The starting design was an 86-residue minibinder that laid its sheet and a helix against a loop-rich surface of the target, an Activator of Hsp90 ATPase homologue 1/2-like C-terminal domain-containing protein from Archangiaceae.

Target sequence: MTQASIGMGVARVEVEVTISAPRERVWRALVEEAGQWWPKDFYVGREPKGFVIEARPGGRVFEDWGGDAGALWYTVLVVEPPAVLEMAGHLTPAFGGPATTTVRLTLKEQGGETVVRVEDAVFGRVDENTSPRLREGWRTLMGSGGLKGHVEKKAP

Starting design: SKDNEKRIRPMMTQHKGAVIKVFVEATYPEAEKVFDESLDLLDKAGNAKTYEEMKEYLKQIKEVLKKLGIKGVIEIWKNNKVIEEI

Co-folded model of the target and the binder:
């Protein structure tokens, strides 16, 4: 009896959040201010020092634990400021893997507001709880407890 | 060289809007033993139907740590704070 590849598949989600701010402000908050809005729930380190997004091809999206230690959440694949951030990540078994994810964040200006759309696709170890977890996670990251709350709290 | 140092090594999953974080103070070989014996339990905790069932799996992880002589904490996070420690 082989035990290889049991439970392998694909899960996909899409989340949208509308933020009451111009796209340029939302973009700057997203890529330059992540250490101020990345929710504490989603840090994996015990005493993280910060969270950084290096918005360039091959840049790191990571939590900093001090020294050369940390956890890499994603590698940046595509950046088209102020509108597109695409990145890929890998989940080890300690974090629910083995799995690979690709994430596309897009910012669309609509009136005086910005619509942030997240498309996340995970392939590897998935189950019936994967899509609901992804959806809830992105809503938290982008919503009032994350990016949206951060941006709207500092109204121009 | 440095894989014999004790470090805080994390495992993580999610259960119905909460984040479960397991931190073990372990050398690299000790952490491998913990992973071998507890990752399936952590997956079951994440997939549990109720909060009470989820906590029962987390208590089994604590028993693994005790058996292996490894210090660790299990934290359940929601709304940016620890709501329970196992």
């Amino acid at each position: 009896m082989t035990q290889a590849s049991i439970g392998m598949g694909v899960a996909r989600v899409e989340v949208e959040v509308t933020i009451s701010a111009p796209r340029e402000r939302v973009w700057r908050a997203l890529v330059e201010e992540a250490g101020q809005w990345w929710p504490k729930d989603f840090y994996v380190g015990r005493e993280p020092k910060g969270f950084v997004i290096e918005a360039r091809p091959g840049g790191r999206v990571f939590e900093d634990w001090g020294g050369d230690a940390g956890a890499l959440w994603y590698t940046v694949l595509v950046v088209e400021p102020p509108a597109v951030l695409e990145m890929a990540g890998h989940l080890t078994p300690a974090f629910g893997g083995p799995a690979t994810t690709t994430v596309r964040l897009t910012l669309k200006e609509q009136g005086g507001e910005t619509v942030v759309r997240v498309e996340d696709a995970v392939f590897g170890r998935v189950d019936e709880n994967t899509s609901p977890r992804l959806r809830e996670g992105w809503r938290t990251l982008m919503g009032s407890g994350g990016l949206k709350g951060h941006v709207e709290k500092k109204a121009p | 060289s440095k894989d014999n140092e004790k470090r805080i090594r994390p495992m993580m999953t999610q259960h119905k809007g909460a984040v479960i974080k397991v931190f073990v103070e372990a050398t690299y070989p000790e952490a491998e033993k913990v992973f071998d014996e507890s990752l399936d339990l952590l997956d079951k905790a994440g997939n549990a139907k109720t909060y009470e069932e989820m906590k029962e799996y987390l208590k089994q992880i604590k028993e693994v740590l005790k058996k292996l002589g490894i210090k660790g904490v299990i934290e359940i996070w929601k709304n940016n704070k620890v709501i329970e420690e196992i």

The binder's first strand ran alongside target Ala94 and Phe95, its second crossed the target segment from Lys40 to Arg46, and its helix faced target Arg125, Asp127, Asn129 and Arg133. All structures and binding effects were model predictions, and experiments might disagree. Each mutant was built from and compared with the reference, the best design up to that point.

F23D and G46D in the binder greatly weakened predicted binding. Binder Phe23 had rested on target Gly45 and Arg46, and the backbone of binder Gly46 had hydrogen-bonded to target Arg133. The mutant could not be placed reliably, leaving its contacts and the share of each swap unknown.

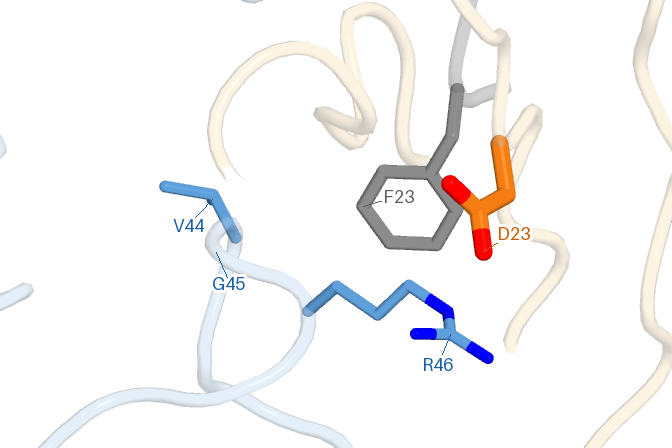
F23D is shown near target Val44, Gly45 and Arg46, with the old side chain gray, the new one orange and target residues blue. In every panel, a dashed line is a polar contact in that particular model; the description keeps to bonds found in a majority of the models.

If edited by Q14M and F35E, the binder was expected to bind more strongly. Binder Met14 kept the glutamine's contacts with target Arg133 and also reached target Phe42, a plausible partner for a flexible, nonpolar side chain. Binder position 35 only grazed target Ala94 before and after. Neither swap was tested alone, and both entered the new reference.

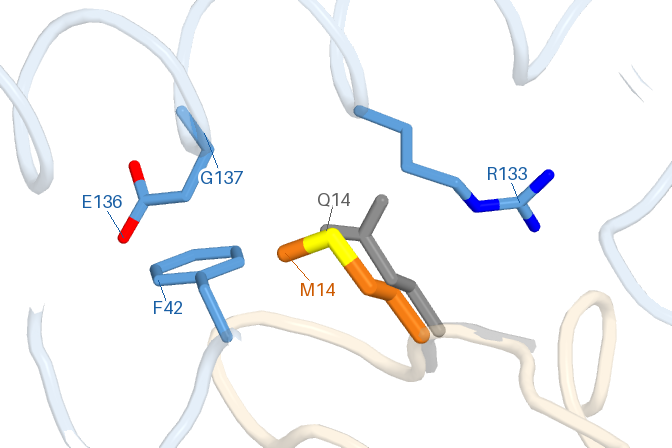
Q14M is shown with target Phe42, Arg133 and Glu136.

When F23L and N79E were introduced, predicted affinity fell. Binder Leu23 gave up the ring's packing against target Gly45 and Arg46, and binder Pro10 lost target Trp65. Binder Glu79 kept the backbone hydrogen bond to target Asp41, making the missing ring the likelier cause.

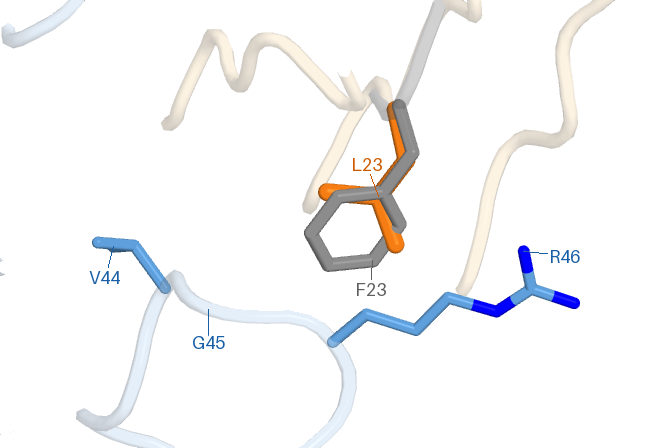
F23L is shown with target Val44, Gly45 and Arg46.

For L39M with A48V, the finding was that modelled binding deteriorated. Binder Leu39 had touched target Pro93 and Ala94, whereas methionine retained only Pro93. Binder position 48 had no lasting contact in either form, so the interface offered little explanation.

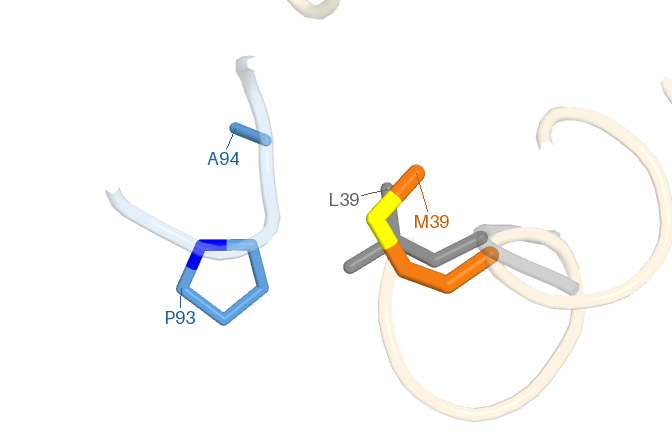
L39M is shown beside target Pro93 and Ala94.

As a result of K21Q and N47R, much predicted affinity was lost. Binder Lys21 had hydrogen-bonded to the backbone of target Lys40, Asp41 and Tyr43, and binder Asn47 to target Asp127, Asn129 and Arg133. No dependable arrangement emerged for the mutant, perhaps because one or both networks were disrupted.

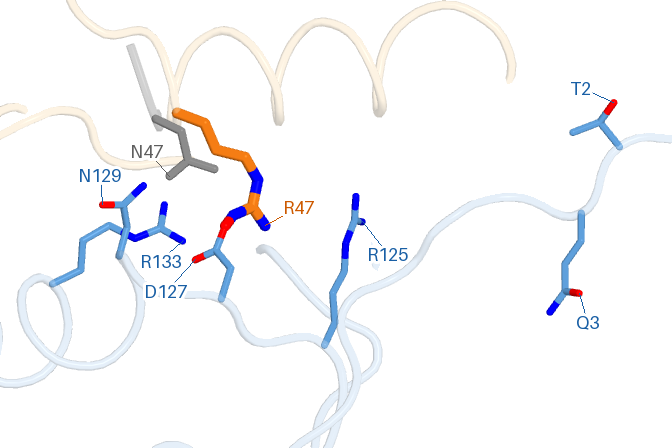
N47R is shown among target Arg125, Asp127, Asn129 and Arg133.

The reversion E35F, together with N47Y, weakened computed binding. Binder position 35 remained peripheral. Binder Tyr47 still hydrogen-bonded to target Asp127 but merely leaned on target Asn129 and Arg133, while binder Met14 lost its packing against that arginine. A bulky ring seemed a poor substitute for a compact amide here.

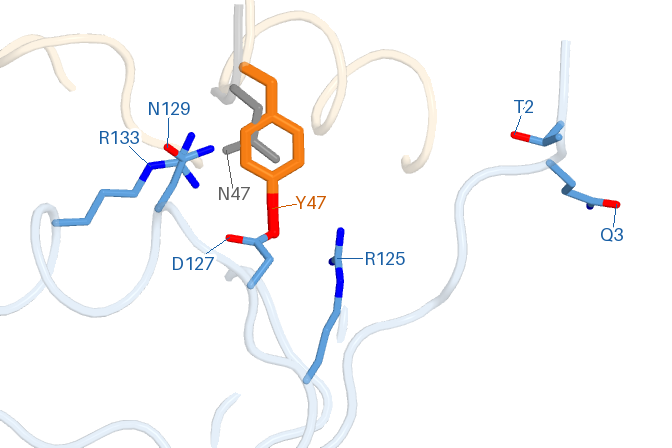
N47Y is shown with target Asp127, Asn129 and Arg133.

If given L39V and K81D, the binder was predicted to bind about as strongly, and the reference stood. Binder Val39 kept target Pro93 but lost Ala94, suggesting that the latter contact was dispensable. Binder position 81 only brushed target Asp41, whichever charge it carried.

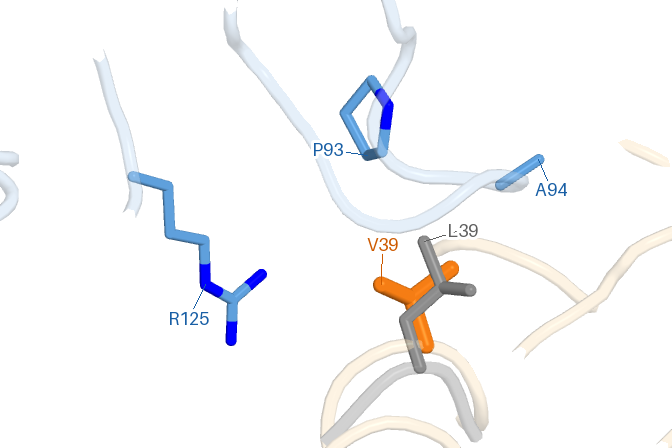
L39V is shown near target Pro93, Ala94 and Arg125.

When M14W and N47Y were put into the binder, modelled affinity fell. Binder Trp14 lacked the methionine's contact with target Phe42, and binder Val19 parted from target Asp41 and Phe42. Binder Tyr47 again forfeited hydrogen bonds to target Asn129 and Arg133, so either large ring could have disturbed the fit.

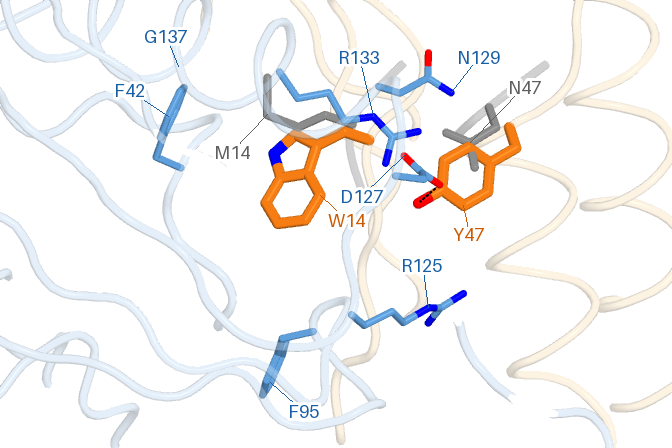
N47Y and M14W are shown with target Phe42, Asp127, Asn129 and Arg133.

The upshot of L39D and D40T was that predicted binding deteriorated. Binder Asp39 exchanged packing against target Pro93 and Ala94 for a salt bridge to target Arg125, while binder position 40 lost its faint contact with that arginine. The new ion pair may not have repaid the cost of stripping water from a carboxylate.

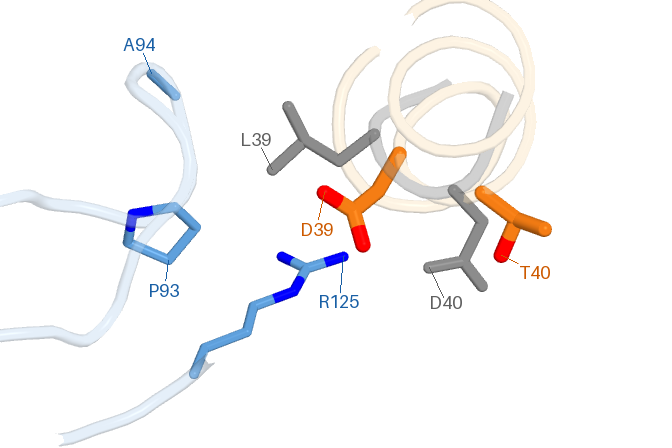
L39D and D40T are shown beside target Pro93, Ala94 and Arg125.

Through T13W and F23L, computed affinity was lost. Binder Thr13 had scarcely reached target Arg133, whereas tryptophan lay against target Phe95 and Gly96, and binder Met12 gained target Trp73. Binder Leu23, however, again missed target Gly45 and Arg46, a loss that may have outweighed these additions.

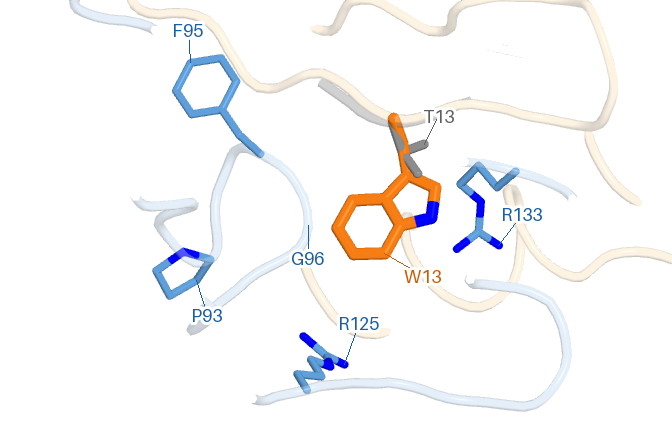
T13W is shown with target Phe95, Gly96 and Arg133.

L39R and N79Y left predicted binding essentially as it was, and neither was retained. Binder Arg39 abandoned target Pro93 and Ala94 to lie against target Arg125, despite their like charges. Binder Tyr79 preserved the hydrogen bond to target Asp41, a backbone interaction that apparently needed no particular side chain.

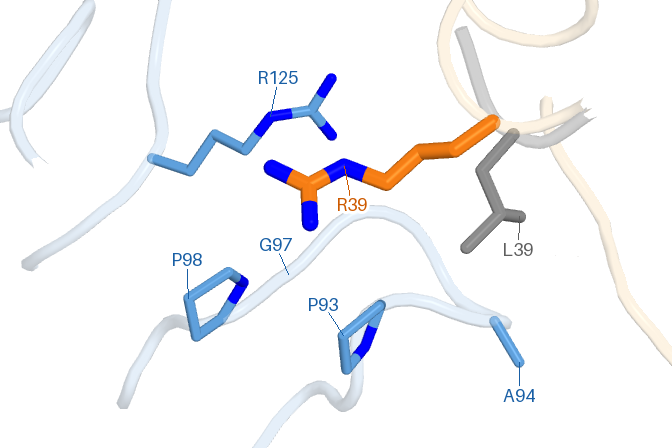
L39R is shown near target Pro93, Ala94 and Arg125.

If altered by G46Y and K49R, the binder was expected to bind less strongly. Binder Tyr46 added packing against target Asn129 and Arg133 and a hydrogen bond to the backbone of target Thr130. Yet that arginine lost its packing with binder Met14 and its hydrogen bond with binder Asn47, suggesting crowding where glycine had left room. Binder position 49 stayed out of steady contact.

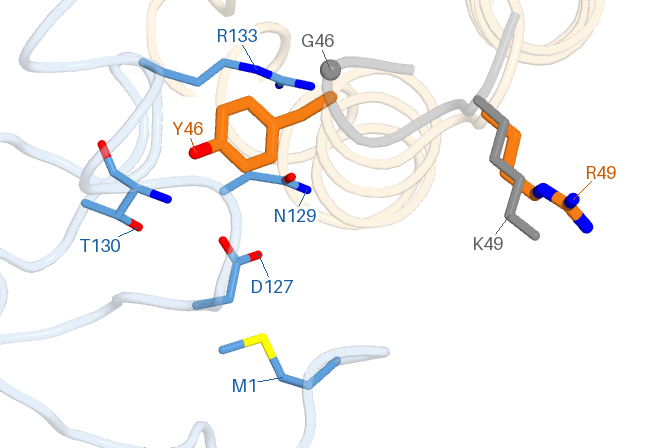
G46Y and K49R are shown with target Asn129, Thr130 and Arg133.

When K44E and E75V were introduced, predicted affinity dropped. Binder Glu75 had formed a salt bridge with target Arg46, which the uncharged valine hardly touched. Binder position 44 made no persistent contact either way, so the broken ion pair was the more direct explanation.

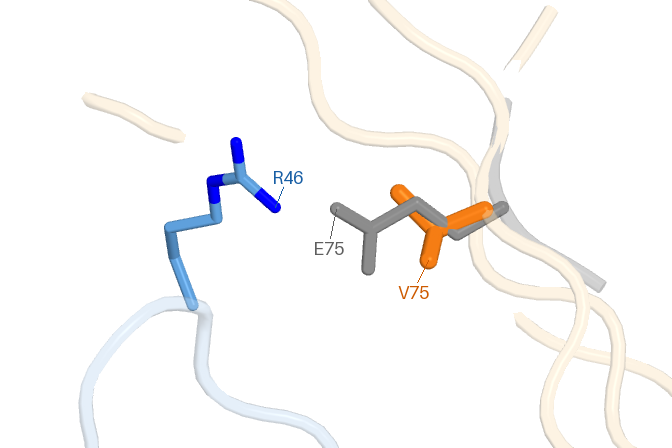
E75V is shown opposite target Arg46.

For F23V with N79R, the result was that modelled binding worsened. Binder Val23 reached target Arg46 but not Gly45, and binder Pro10 again lost target Trp65. Binder Arg79 kept the backbone bond to target Asp41. A small, branched side chain probably could not cover the loop as a flat ring had.

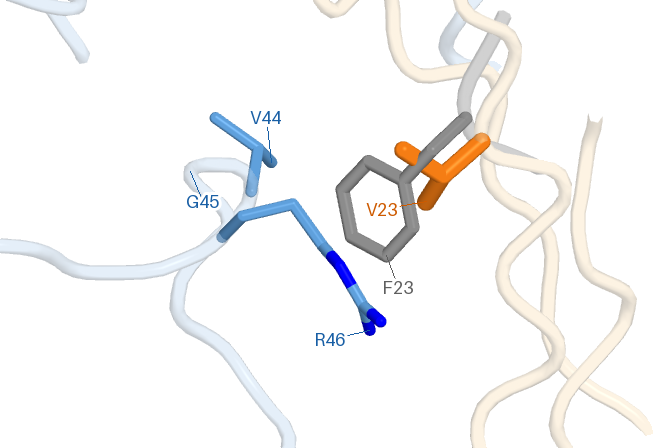
F23V is shown with target Val44, Gly45 and Arg46.

As a result of M12I and V19F, predicted affinity was gained, and this mutant became the reference. Binder Ile12 preserved the packing against target Val44 and Phe95 and the backbone pairing with target Ala94. Binder Phe19, like valine, met target Asp41 and Phe42. That aspartate regained a hydrogen bond from binder Asn80 to its backbone but lost packing with binder Lys21 and Trp77. The new side chains may have filled the space better, although the contacts did not establish why the pair helped.

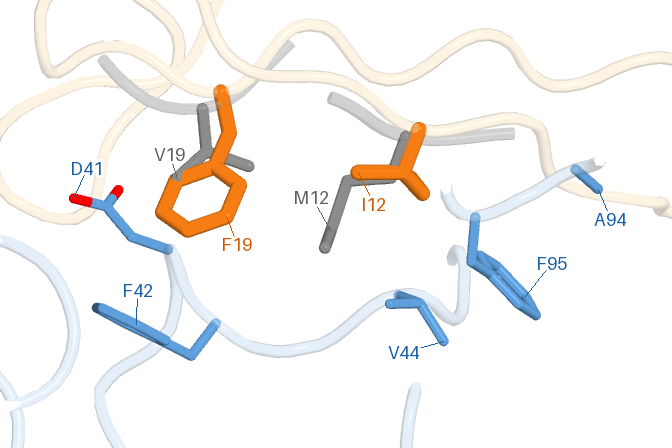
M12I and V19F are shown with target Asp41, Phe42, Val44, Ala94 and Phe95.

G46L and W77F in the binder weakened computed binding. Binder Phe77 rested on target Lys40 as tryptophan had. Binder Leu46 pressed against target Arg133, which lost its hydrogen bonds to the binder backbone at positions 46 and 14, while binder Asn47 lost its bond to target Asp127. Bulk at position 46 again appeared to unsettle neighbouring contacts.

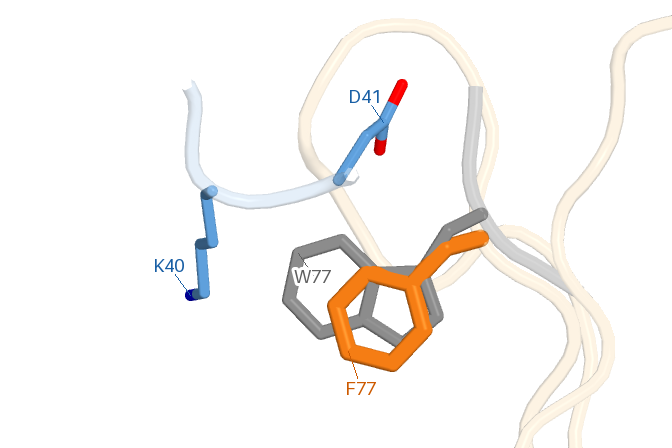
W77F is shown beside target Lys40 and Asp41.

The best design overall carried M12I, Q14M, V19F and F35E, and was predicted to bind far better than the start, with a confidently modelled interface.

Final design: SKDNEKRIRPMITMHKGAFIKVFVEATYPEAEKVEDESLDLLDKAGNAKTYEEMKEYLKQIKEVLKKLGIKGVIEIWKNNKVIEEI

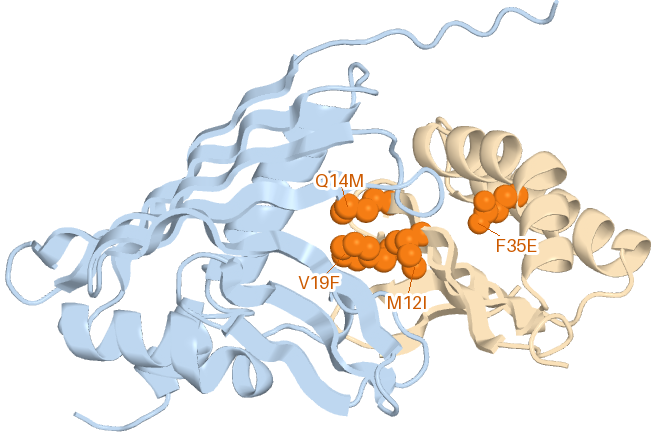
The whole final complex is shown with the target pale blue, the binder pale orange and the side chains changed from the start as orange spheres.

Because the swaps came in pairs, preferences at single positions remained inferences. The predictions favored nonpolar side chains on the binder's sheet: Ile12 against target Val44 and Phe95, Met14 against target Arg133, Phe19 against target Phe42, and Phe23 over target Gly45 and Arg46. Around these they favored well-matched polar groups, with binder Lys21 bonding to the target's backbone, binder Glu75 pairing with target Arg46, and binder Asn47 linking target Asp127, Asn129 and Arg133 beside an unobstructive binder Gly46. Binder position 39 showed no simple preference. The changes to avoid in the binder were removing the ring at 23, adding a side chain at 46, enlarging 47 and neutralizing 21 or 75, since added contacts generally did not raise predicted affinity when these established ones were lost.